# Mutating an antibody Fv against UPF0235 protein G4V39_08120

Target, UPF0235 protein G4V39_08120 from Thermodesulfobacteriaceae (possibly one domain of it): MDPIVSHPQGVILKIHVQPRAKKTEIVGRHGQAVKIRLAAPPVDGRANEALVAYLAKILSRPRTDFSIISGAKGREKKILIRGATIEEVTKAFGV

Starting Fv: VH: EVQLVESGGGLIQPGGSLRLSCAASGLTIRYFGMHWVRQAPGKGLEWVSVLYFEGPPGYADSVKGRFTISRNNSKNTLYLQMNSLRAEDTAIYYCARLVARSLSSWGQGTLVTVSS VL: DIQMTQSPSSVSASVGDRVTITCRASQGVGYSNAWYQQKPGKAPQLLIYADDYLHSGVPPRFSGSGSGTDFTLTITSLQPEDFASYYCQQFSTPRGVTFGGGTKVEIK

Predicted structure:
């Protein structure tokens, strides 16, 4: 199962977050998810804001295109990226 | 920790063929967009090809139809099959991993010389 | 195709100087510009990605800036180990990676 899948509004990105990192970076895969080290504690909404800000910068898209649709409080997250294509996201992340 | 090691370069006559290899350790290449980039002697960097986890590979116009990128996942090795070689293909060939729209890891390169 | 015009093609500078290298894309690119350093006889190494993010291990004297079509790499205090060639790079979804022509930085 792919970490980047189709959605009627764009794509769903499956992410496994490793919190409390020194810097935010894409690491690789963790099961069926993209593994991201996140330079933020996992315990408040600021971690989710930092994650969305990072993804928006990597994809050159406004942050308003991104919605966390599951796992807001956990390490396993699904993020809807509105208007995105699988090709765009896959090629940009390199996964 | 991440290592990419290219091999298979050498001297070849125009019209000939070579197969380059890029052996990887410290990463699983199937999960990343893997690229070939070349540099002619004394010149700049030129993107050549990419292979993604899924979907069709990409090629620079200058090599389409002559070069084929592939990988062997069990050997964690990327390949570039180069056919119908021309003098302008003379270059150091690097393999590299793309992350976040940039080439974050590079091999040390292998020299291909196409000359009579 | 996206063309990257990089200038200057070379610069001679002294240790401690501020060096500025510019890169102009033929079309707007957003946060997809990157910079590479290549020392003589070595492979390129990533310095800056997403316009202004320092890659791990890159000294803070290096910085990236710019947006749209115009991007700048700045070395605020040139060191002897900074003698190298520098390349800008654009990422485009349909085309992949495109490089600028390079800038050779020579230490006087």
């Amino acid at each position: 199962m792919d970490p980047i899948v189709s959605h009627p509004q764009g794509v769903i990105l499956k992410i496994h977050v490793q919190p409390r990192a020194k810097k935010t970076e894409i690491v690789g895969r963790h099961g069926q998810a993209v593994k991201i080290r996140l330079a933020a504690p996992p315990v408040d909404g600021r971690a989710n804001e930092a994650l969305v800000a990072y993804l928006a910068k990597i994809l050159s898209r406004p942050r308003t295109d991104f919605s966390i649709i599951s796992g807001a409080k956990g390490r396993e997250k699904k993020i809807l990226i509105r208007g995105a294509t699988i090709e765009e996201v896959t090629k940009a992340f390199g996964v | 920790e991440v290592q990419l090691v290219e091999s298979g370069g050498g001297l070849i006559q125009p019209g000939g063929s070579l197969r380059l290899s890029c052996a990887a350790s410290g990463l699983t290449i199937r999960y990343f967009g893997m690229h070939w980039v070349r540099q002619a002697p004394g010149k700049g960097l030129e993107w050549v090809s990419v292979l993604y986890f899924e979907g069709p590979p990409g090629y620079a116009d200058s090599v389409k139809g002559r070069f084929t990128i592939s990988r062997n996942n069990s050997k964690n090795t990327l390949y570039l099959q180069m056919n119908s070689l021309r003098a302008e293909d003379t270059a150091i060939y690097y393999c590299a991993r793309l992350v976040a729209r940039s080439l974050s890891s590079w091999g040390q390169g292998t020299l291909v010389t196409v000359s009579s | 195709d996206i063309q990257m015009t990089q200038s200057p093609s070379s610069v001679s500078a002294s240790v401690g100087d501020r060096v500025t290298i510019t890169c102009r894309a033929s079309q707007g690119v957003g946060y997809s510009n990157a910079w590479y350093q290549q020392k003589p006889g070595k492979a390129p190494q990533l310095l800056i990605y997403a316009d202004d993010y320092l890659h791990s291990g890159v000294p803070p004297r290096f910085s990236g800036s710019g947006s749209g079509t115009d991007f700048t790499l700045t070395i605020t205090s040139l060191q002897p180990e900074d003698f190298a060639s520098y390349y800008c790079q654009q990422f485009s979804t349909p085309r992949g990676v495109t490089f600028g022509g390079g800038t050779k930085v020579e230490i006087k």

The site combined a strand around target Ile26 to Arg29, a helical face bearing Tyr54, Lys57 and Ile58, and the C-terminal stretch from Lys91 to Val95, with Asp2 at one edge. Numbering runs sequentially along each chain, without an antibody numbering scheme.

Nothing was tested at the bench, so every structure and binding effect here is a model's prediction. Each mutant was built from and compared with the current lead, initially the starting Fv.

## 1. Heavy-chain F32W

Phe32, in CDR-H1, rested against target Gly28. Tryptophan there was predicted to improve binding, and this mutant became the current lead. The indole kept Gly28 and also reached target Val27 and Val95. Glycine leaves the strand backbone exposed, and a broader ring probably covered it better.

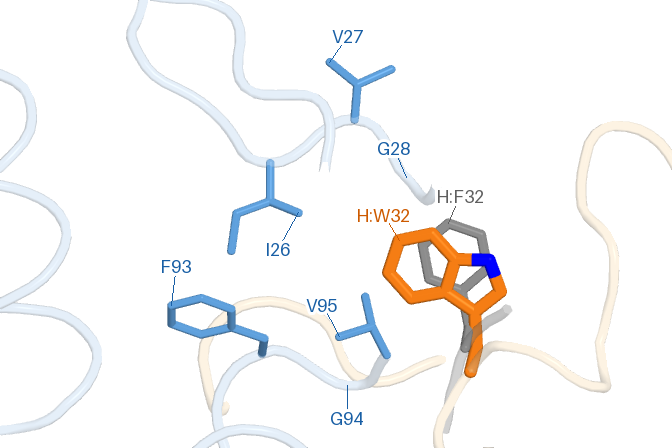
Heavy-chain F32W near target Val27, Gly28 and Val95, with the old side chain gray, the new one orange and target residues blue. In every panel, a dashed line is a polar contact in that particular model; the text follows the consensus of the predictions, so the two can differ.

## 2. Light-chain G30H and S32Y

In CDR-L1, Gly30 had no consistent contact and Ser32 only grazed target Ser60. The pair was predicted to be tolerated, without a gain, and was not kept. His30 brushed Ser60, while Tyr32 brushed target Ile58 and Ser60. Both rings apparently lay too far out to bury much surface.

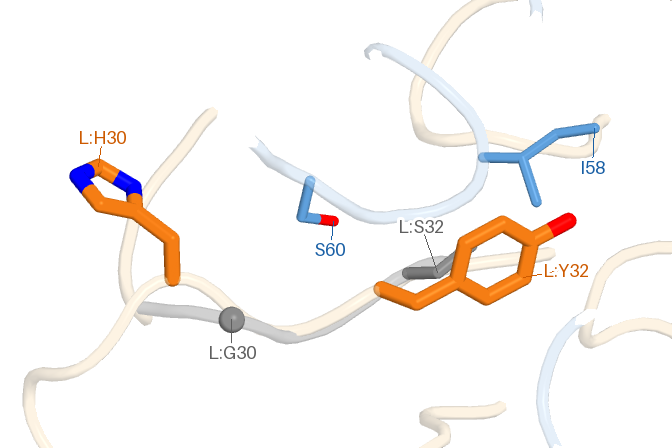
Light-chain G30H and S32Y beside target Ile58 and Ser60.

## 3. Heavy-chain E54R and light-chain L54E

Heavy-chain Glu54, in CDR-H2, had no stable partner, though in the starting Fv it lay near the like-charged target Asp2. Light-chain Leu54, in CDR-L2, skimmed target Lys23. Together the mutations were expected to enhance affinity greatly, and both entered the current lead.

Arg54 formed a salt bridge with Asp2, while the new light-chain glutamate still only skimmed Lys23. Elsewhere, light-chain Tyr49 gained a hydrogen bond to target Tyr54, and a few contacts lapsed. Turning repulsion into attraction is the likeliest explanation, but neither mutation was tried alone.

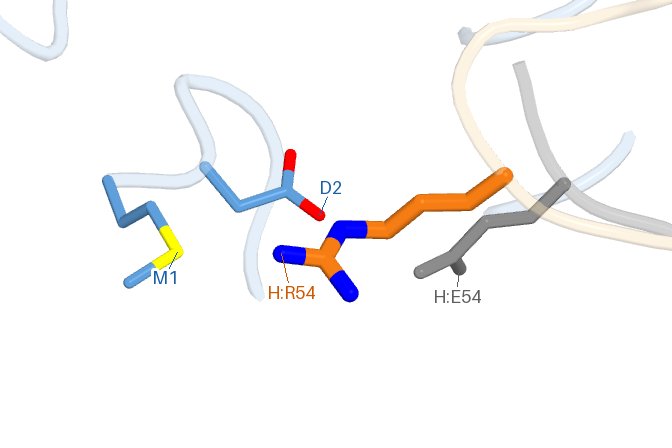
Heavy-chain E54R beside target Met1 and Asp2.

## 4. Light-chain S32L and T93V

Ser32 made glancing contact with target Ser60. Thr93, in CDR-L3, lay against target Glu87 and Glu88 and had a backbone hydrogen bond to Lys91. This combination was predicted to be very damaging and was dropped.

Leu32 found no partner. Val93 touched Glu87 and Lys91 without the hydrogen bond, and light-chain Phe91 lost target Ala92. Removing hydroxyls beside a polar surface may have been costly, though the blame cannot be divided.

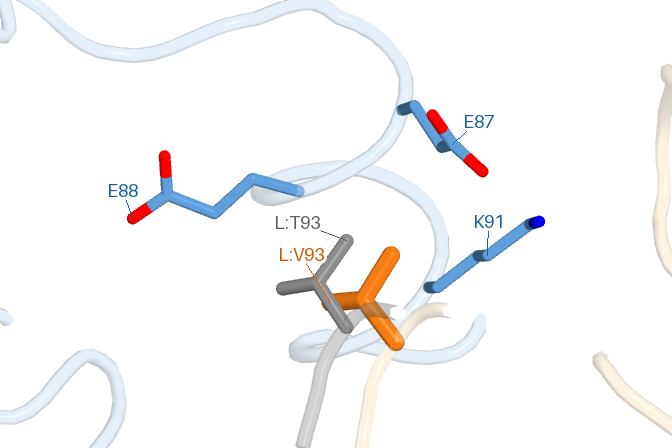
Light-chain T93V near target Glu87, Glu88 and Lys91.

## 5. Heavy-chain F53H

Phe53, in CDR-H2, was in marginal contact with target Arg29 and Val95. Histidine was expected to leave affinity about the same, so the current lead stood. His53 settled against Val95, while light-chain Thr93 lost its hydrogen bond to target Lys91, perhaps an even trade.

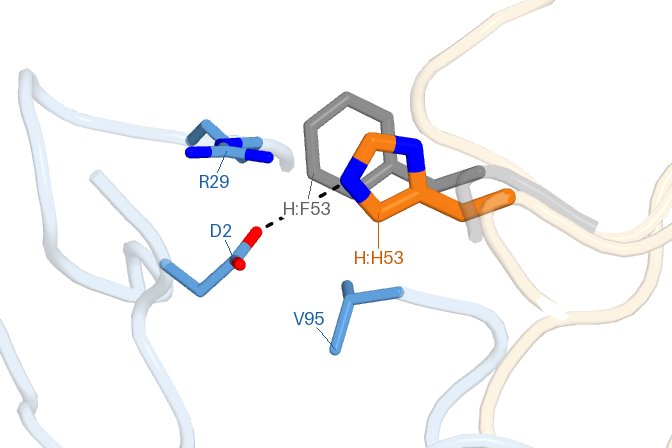
Heavy-chain F53H among target Asp2, Arg29 and Val95.

## 6. Heavy-chain L98K and light-chain Y31S

Leu98, in CDR-H3, lightly touched target Lys91 through Gly94. Tyr31, in CDR-L1, had a backbone hydrogen bond to target Ser60. The mutant was predicted to impair binding severely and was discarded.

Lys98 bonded to the Lys91 backbone, and Ser31 kept Ser60 while adding a bond to the target Lys57 backbone. However, heavy-chain Arg101 lost its bond to target Leu59, and light-chain Phe91 lost target Ala92. Partly burying a lysine's charge may have outweighed the new bonds, although the missing tyrosine ring could also have mattered.

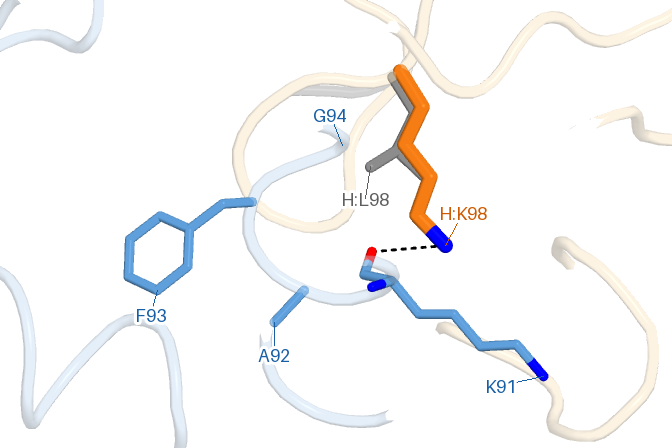
Heavy-chain L98K beside target Lys91 through Gly94.

## 7. Heavy-chain W32Y and R101H

Trp32 covered target Ile26, Gly28 and Val95. Arg101, in CDR-H3, lay against target Ile58, Leu59 and Ala92, hydrogen-bonding to Ser60 and to the backbones of those three residues. A steep reduction in affinity was expected, and the mutant was set aside.

The complex could not be modelled reliably, leaving no new contacts to read. Histidine lacks arginine's reach and probably could not supply the same bonds, but this mutant alone did not separate the two mutations.

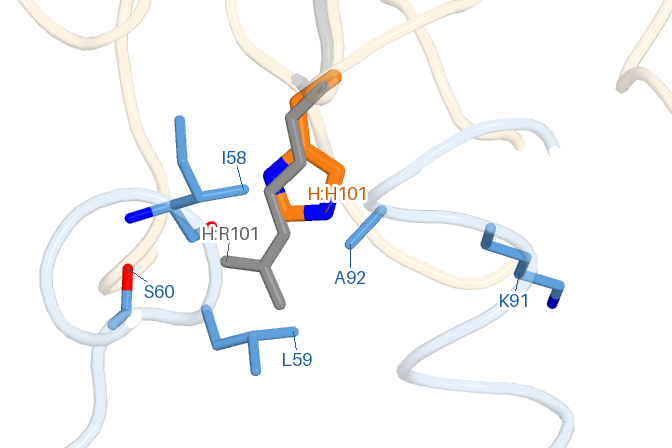
Heavy-chain R101H near target Ile58, Leu59, Ser60 and Ala92.

## 8. Heavy-chain V99Y and R101W

Val99, in CDR-H3, sat against target Ile26, while Arg101 tied the loop to target Ile58 through Ser60. The aromatic pair was predicted to be highly damaging and was not retained. No trustworthy binding orientation emerged. Two large rings may have crowded the loop while removing arginine's hydrogen-bond donors.

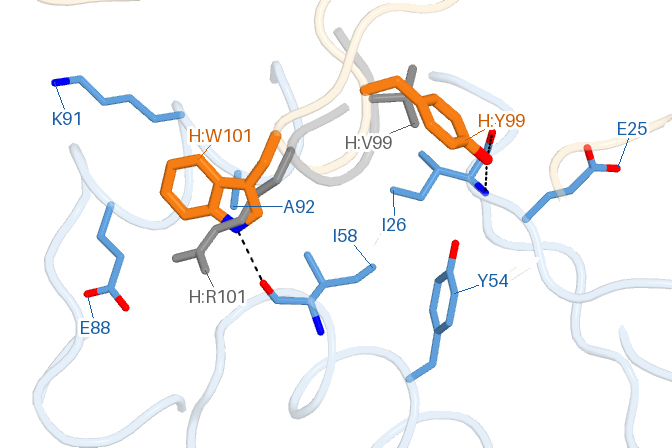
Heavy-chain V99Y and R101W with target residues including Ile26, Ile58 and Ala92.

## 9. Heavy-chain G33A

Gly33, in CDR-H1, shared a main-chain hydrogen bond with target Gly94. Alanine was predicted to be tolerated but brought no advantage, so glycine stayed. The bond survived and the methyl touched Gly94. That small addition was possibly offset by heavy-chain Trp32 losing target Ile26 and light-chain Thr93 losing its bond to target Lys91.

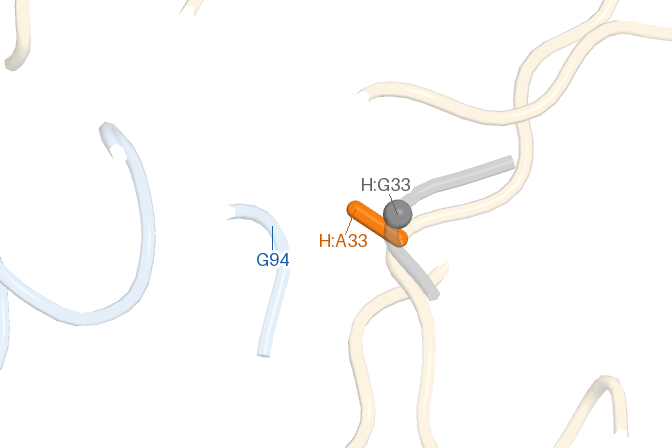
Heavy-chain G33A next to target Gly94.

## 10. Heavy-chain Y52P and L98M

Tyr52, in CDR-H2, leaned on target Lys91, and Leu98 skirted Lys91 through Gly94. Binding was predicted to be badly impaired, and the current lead was unchanged. The mutant's placement was too uncertain to interpret. Proline seems the likelier cause, since it removes the aromatic ring and constrains the backbone, whereas methionine resembles leucine.

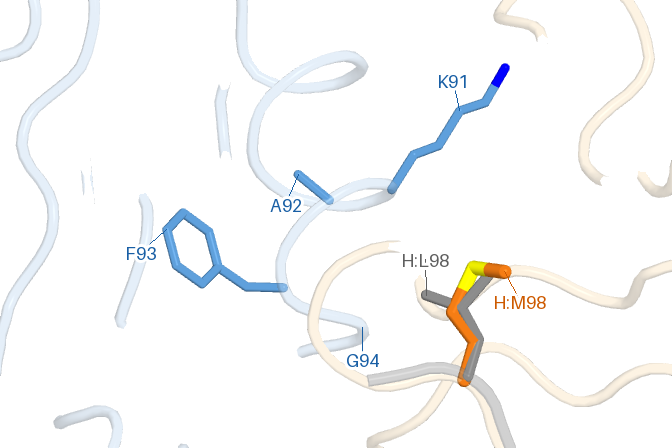
Heavy-chain L98M beside target Lys91 through Gly94.

## 11. Heavy-chain W32F and light-chain F91L

Trp32 spanned target Ile26, Gly28 and Val95, while Phe91, in CDR-L3, pressed against target Lys91 and Ala92. These mutations were expected to reduce affinity sharply and were rejected.

Phe32 missed Ile26, Leu91 kept only faint contact, and heavy-chain Arg101 lost its bonds to target Leu59 and Ser60. Undoing mutant 1 probably explained part of the loss, and the smaller leucine may have added to it.

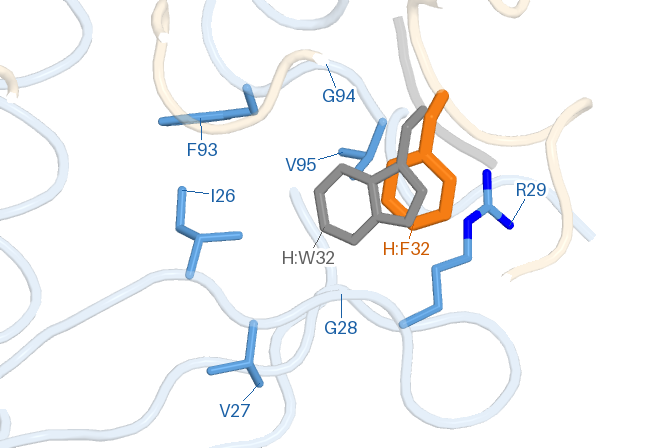
Heavy-chain W32F near target Ile26, Gly28 and Val95.

## 12. Heavy-chain W32Y

Trp32, lying across target Ile26, Gly28 and Val95, was now replaced on its own. The prediction was essentially unchanged binding, and tryptophan remained.

Tyr32 kept Gly28 and Val95 and lost Ile26, but hydrogen-bonded to the target Arg29 backbone. The hydroxyl, which phenylalanine lacks, plausibly made up for the smaller ring. This also pointed to R101H as the main problem in mutant 7.

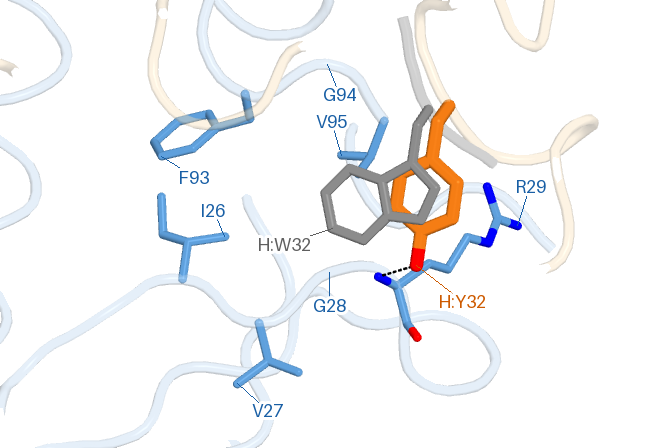
Heavy-chain W32Y near target Gly28, Arg29 and Val95.

## 13. Light-chain Y53Q and H55W

In CDR-L2, Tyr53 nestled against target Tyr54 and Lys57, and His55 grazed target Lys23. The pair was predicted to be strongly damaging and went no further. Gln53 retained only a trace of the Lys57 contact, and Trp55 engaged nothing consistently. Losing a ring suited to both an aromatic neighbour and lysine's hydrocarbon stem was the likely cost, though Y53Q was not isolated.

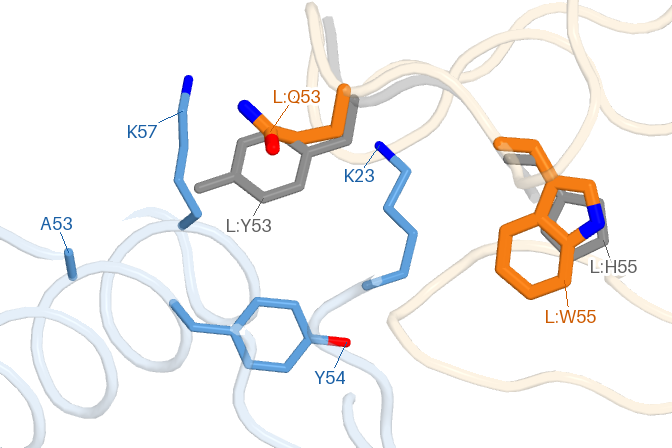
Light-chain Y53Q and H55W with target Lys23, Tyr54 and Lys57.

## 14. Heavy-chain A100D and R101F

Ala100 fitted against target Ile58 and shared a main-chain hydrogen bond with Ala92, beside Arg101 and its bonds to target Ile58 through Ser60. Affinity was expected to fall drastically, so neither mutation was kept. No dependable complex was obtained. Aspartate would put a charge against a hydrophobic residue, and phenylalanine cannot donate side-chain hydrogen bonds, so either could have been responsible.

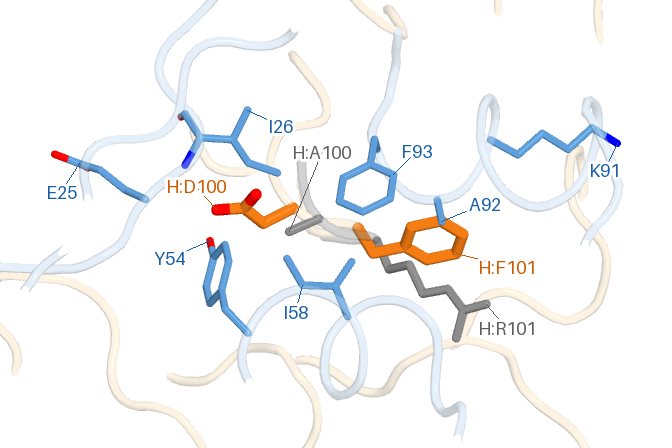
Heavy-chain A100D and R101F, laid onto the earlier design's pose, near target Ile58, Ala92 and Phe93.

## 15. Heavy-chain Y52G

Tyr52 lay along target Lys91. Glycine alone was predicted to impair binding greatly and was not adopted. Gly52 made no lasting contact, and new packing by heavy-chain Phe53 and light-chain Tyr49 did not compensate. The position apparently needed a side chain to cover the lysine's stem or steady the loop.

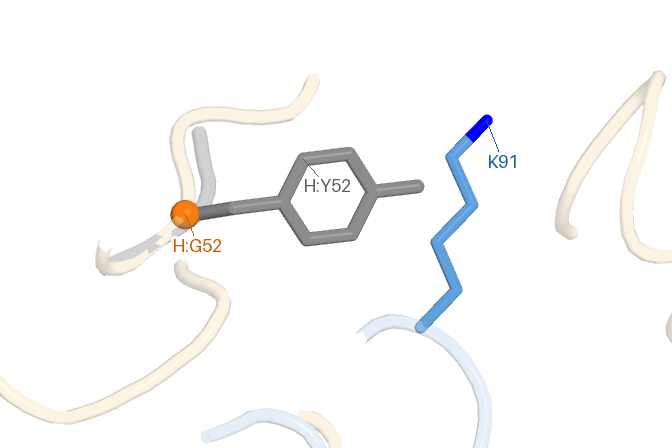
Heavy-chain Y52G beside target Lys91.

## 16. Heavy-chain F53H and light-chain D51T

Phe53 just reached target Arg29 and Val95, and Asp51, in CDR-L2, just reached target Lys57. The combination was predicted to be advantageous and became the current lead.

His53 hydrogen-bonded to target Asp2 and Arg29 and rested on Val95, while Thr51 had no regular partner. Heavy-chain Ala100 gained a main-chain bond to target Phe93, although heavy-chain Arg101 lost its bonds to target Leu59 and Ser60. Since F53H alone had been neutral, the gain seemed to need D51T, by itself or in combination. The contacts did not show why.

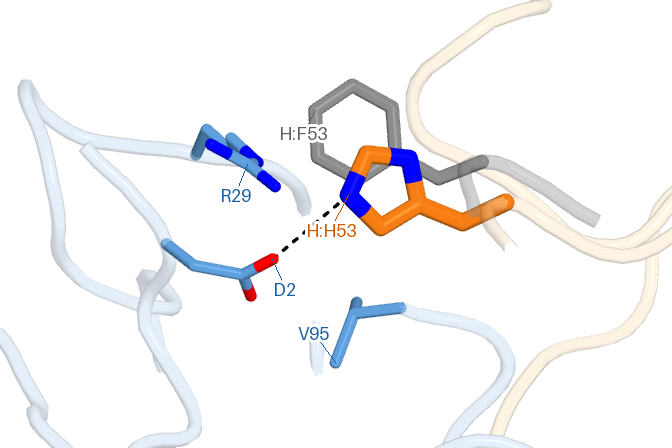
Heavy-chain F53H among target Asp2, Arg29 and Val95.

## 17. Heavy-chain Y52L and L98W

Tyr52 contacted target Lys91, and Leu98 now rested on target Gly94. The pair was predicted to be tolerated, with no clear gain, and the current lead stayed.

Leu52 lay against target Thr90 and Lys91, suggesting that nonpolar bulk could stand in for the ring, at least alongside Trp98. Trp98 bonded to the Lys91 backbone as Lys98 had, but without bringing a charge.

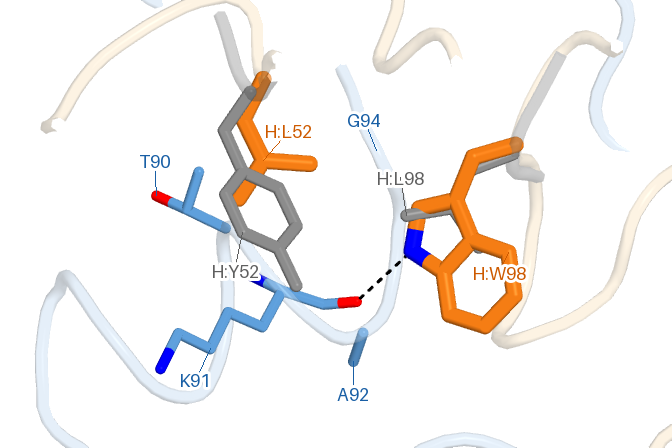
Heavy-chain Y52L and L98W near target Thr90, Lys91 and Gly94.

## What this target wants from a binder

The best design was mutant 16, carrying heavy-chain F32W, F53H and E54R with light-chain D51T and L54E. Its interface was modelled with confidence, and it was predicted to bind far better than the starting Fv.

Final Fv: VH: EVQLVESGGGLIQPGGSLRLSCAASGLTIRYWGMHWVRQAPGKGLEWVSVLYHRGPPGYADSVKGRFTISRNNSKNTLYLQMNSLRAEDTAIYYCARLVARSLSSWGQGTLVTVSS VL: DIQMTQSPSSVSASVGDRVTITCRASQGVGYSNAWYQQKPGKAPQLLIYATDYEHSGVPPRFSGSGSGTDFTLTITSLQPEDFASYYCQQFSTPRGVTFGGGTKVEIK

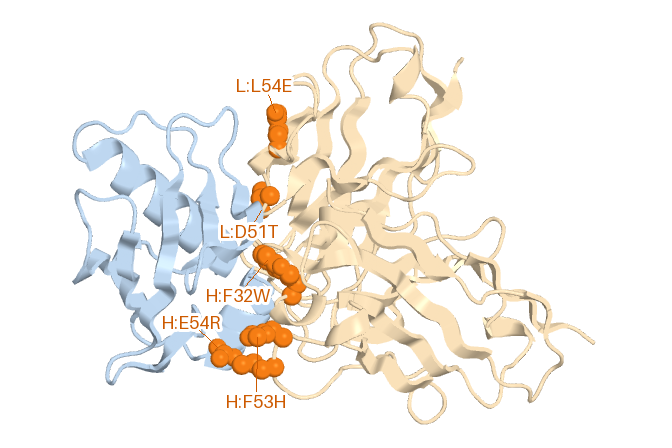
The final complex, with the target pale blue, the binder pale orange and side chains that differ from the start as orange spheres.

On the heavy chain, the predictions favored tryptophan or tyrosine at 32 over target Gly28, a small residue at 33, and a sizeable side chain at 52 against target Lys91. They favored Arg54 facing target Asp2, with His53 in the company of light-chain D51T. Heavy-chain Val99, Ala100 and Arg101 formed the centre, combining packing on target Ile26 and Ile58 with main-chain bonds to Ala92 and Phe93.

On the light chain, the favored design kept aromatic Tyr49 and Tyr53 around target Tyr54. It also had acidic partners for the target's lysines: Asp52 for Lys57, and Glu54, which formed a salt bridge with Lys23 in the final model.

The predictions argued most consistently against replacing heavy-chain Arg101, though it was never mutated alone, and most directly against stripping the side chain from heavy-chain 52. On evidence from paired mutations, they also disfavored charges at heavy-chain 98 or 100, loss of the rings at light-chain 53 or 91, and hydrophobic replacements for light-chain Ser32 and Thr93.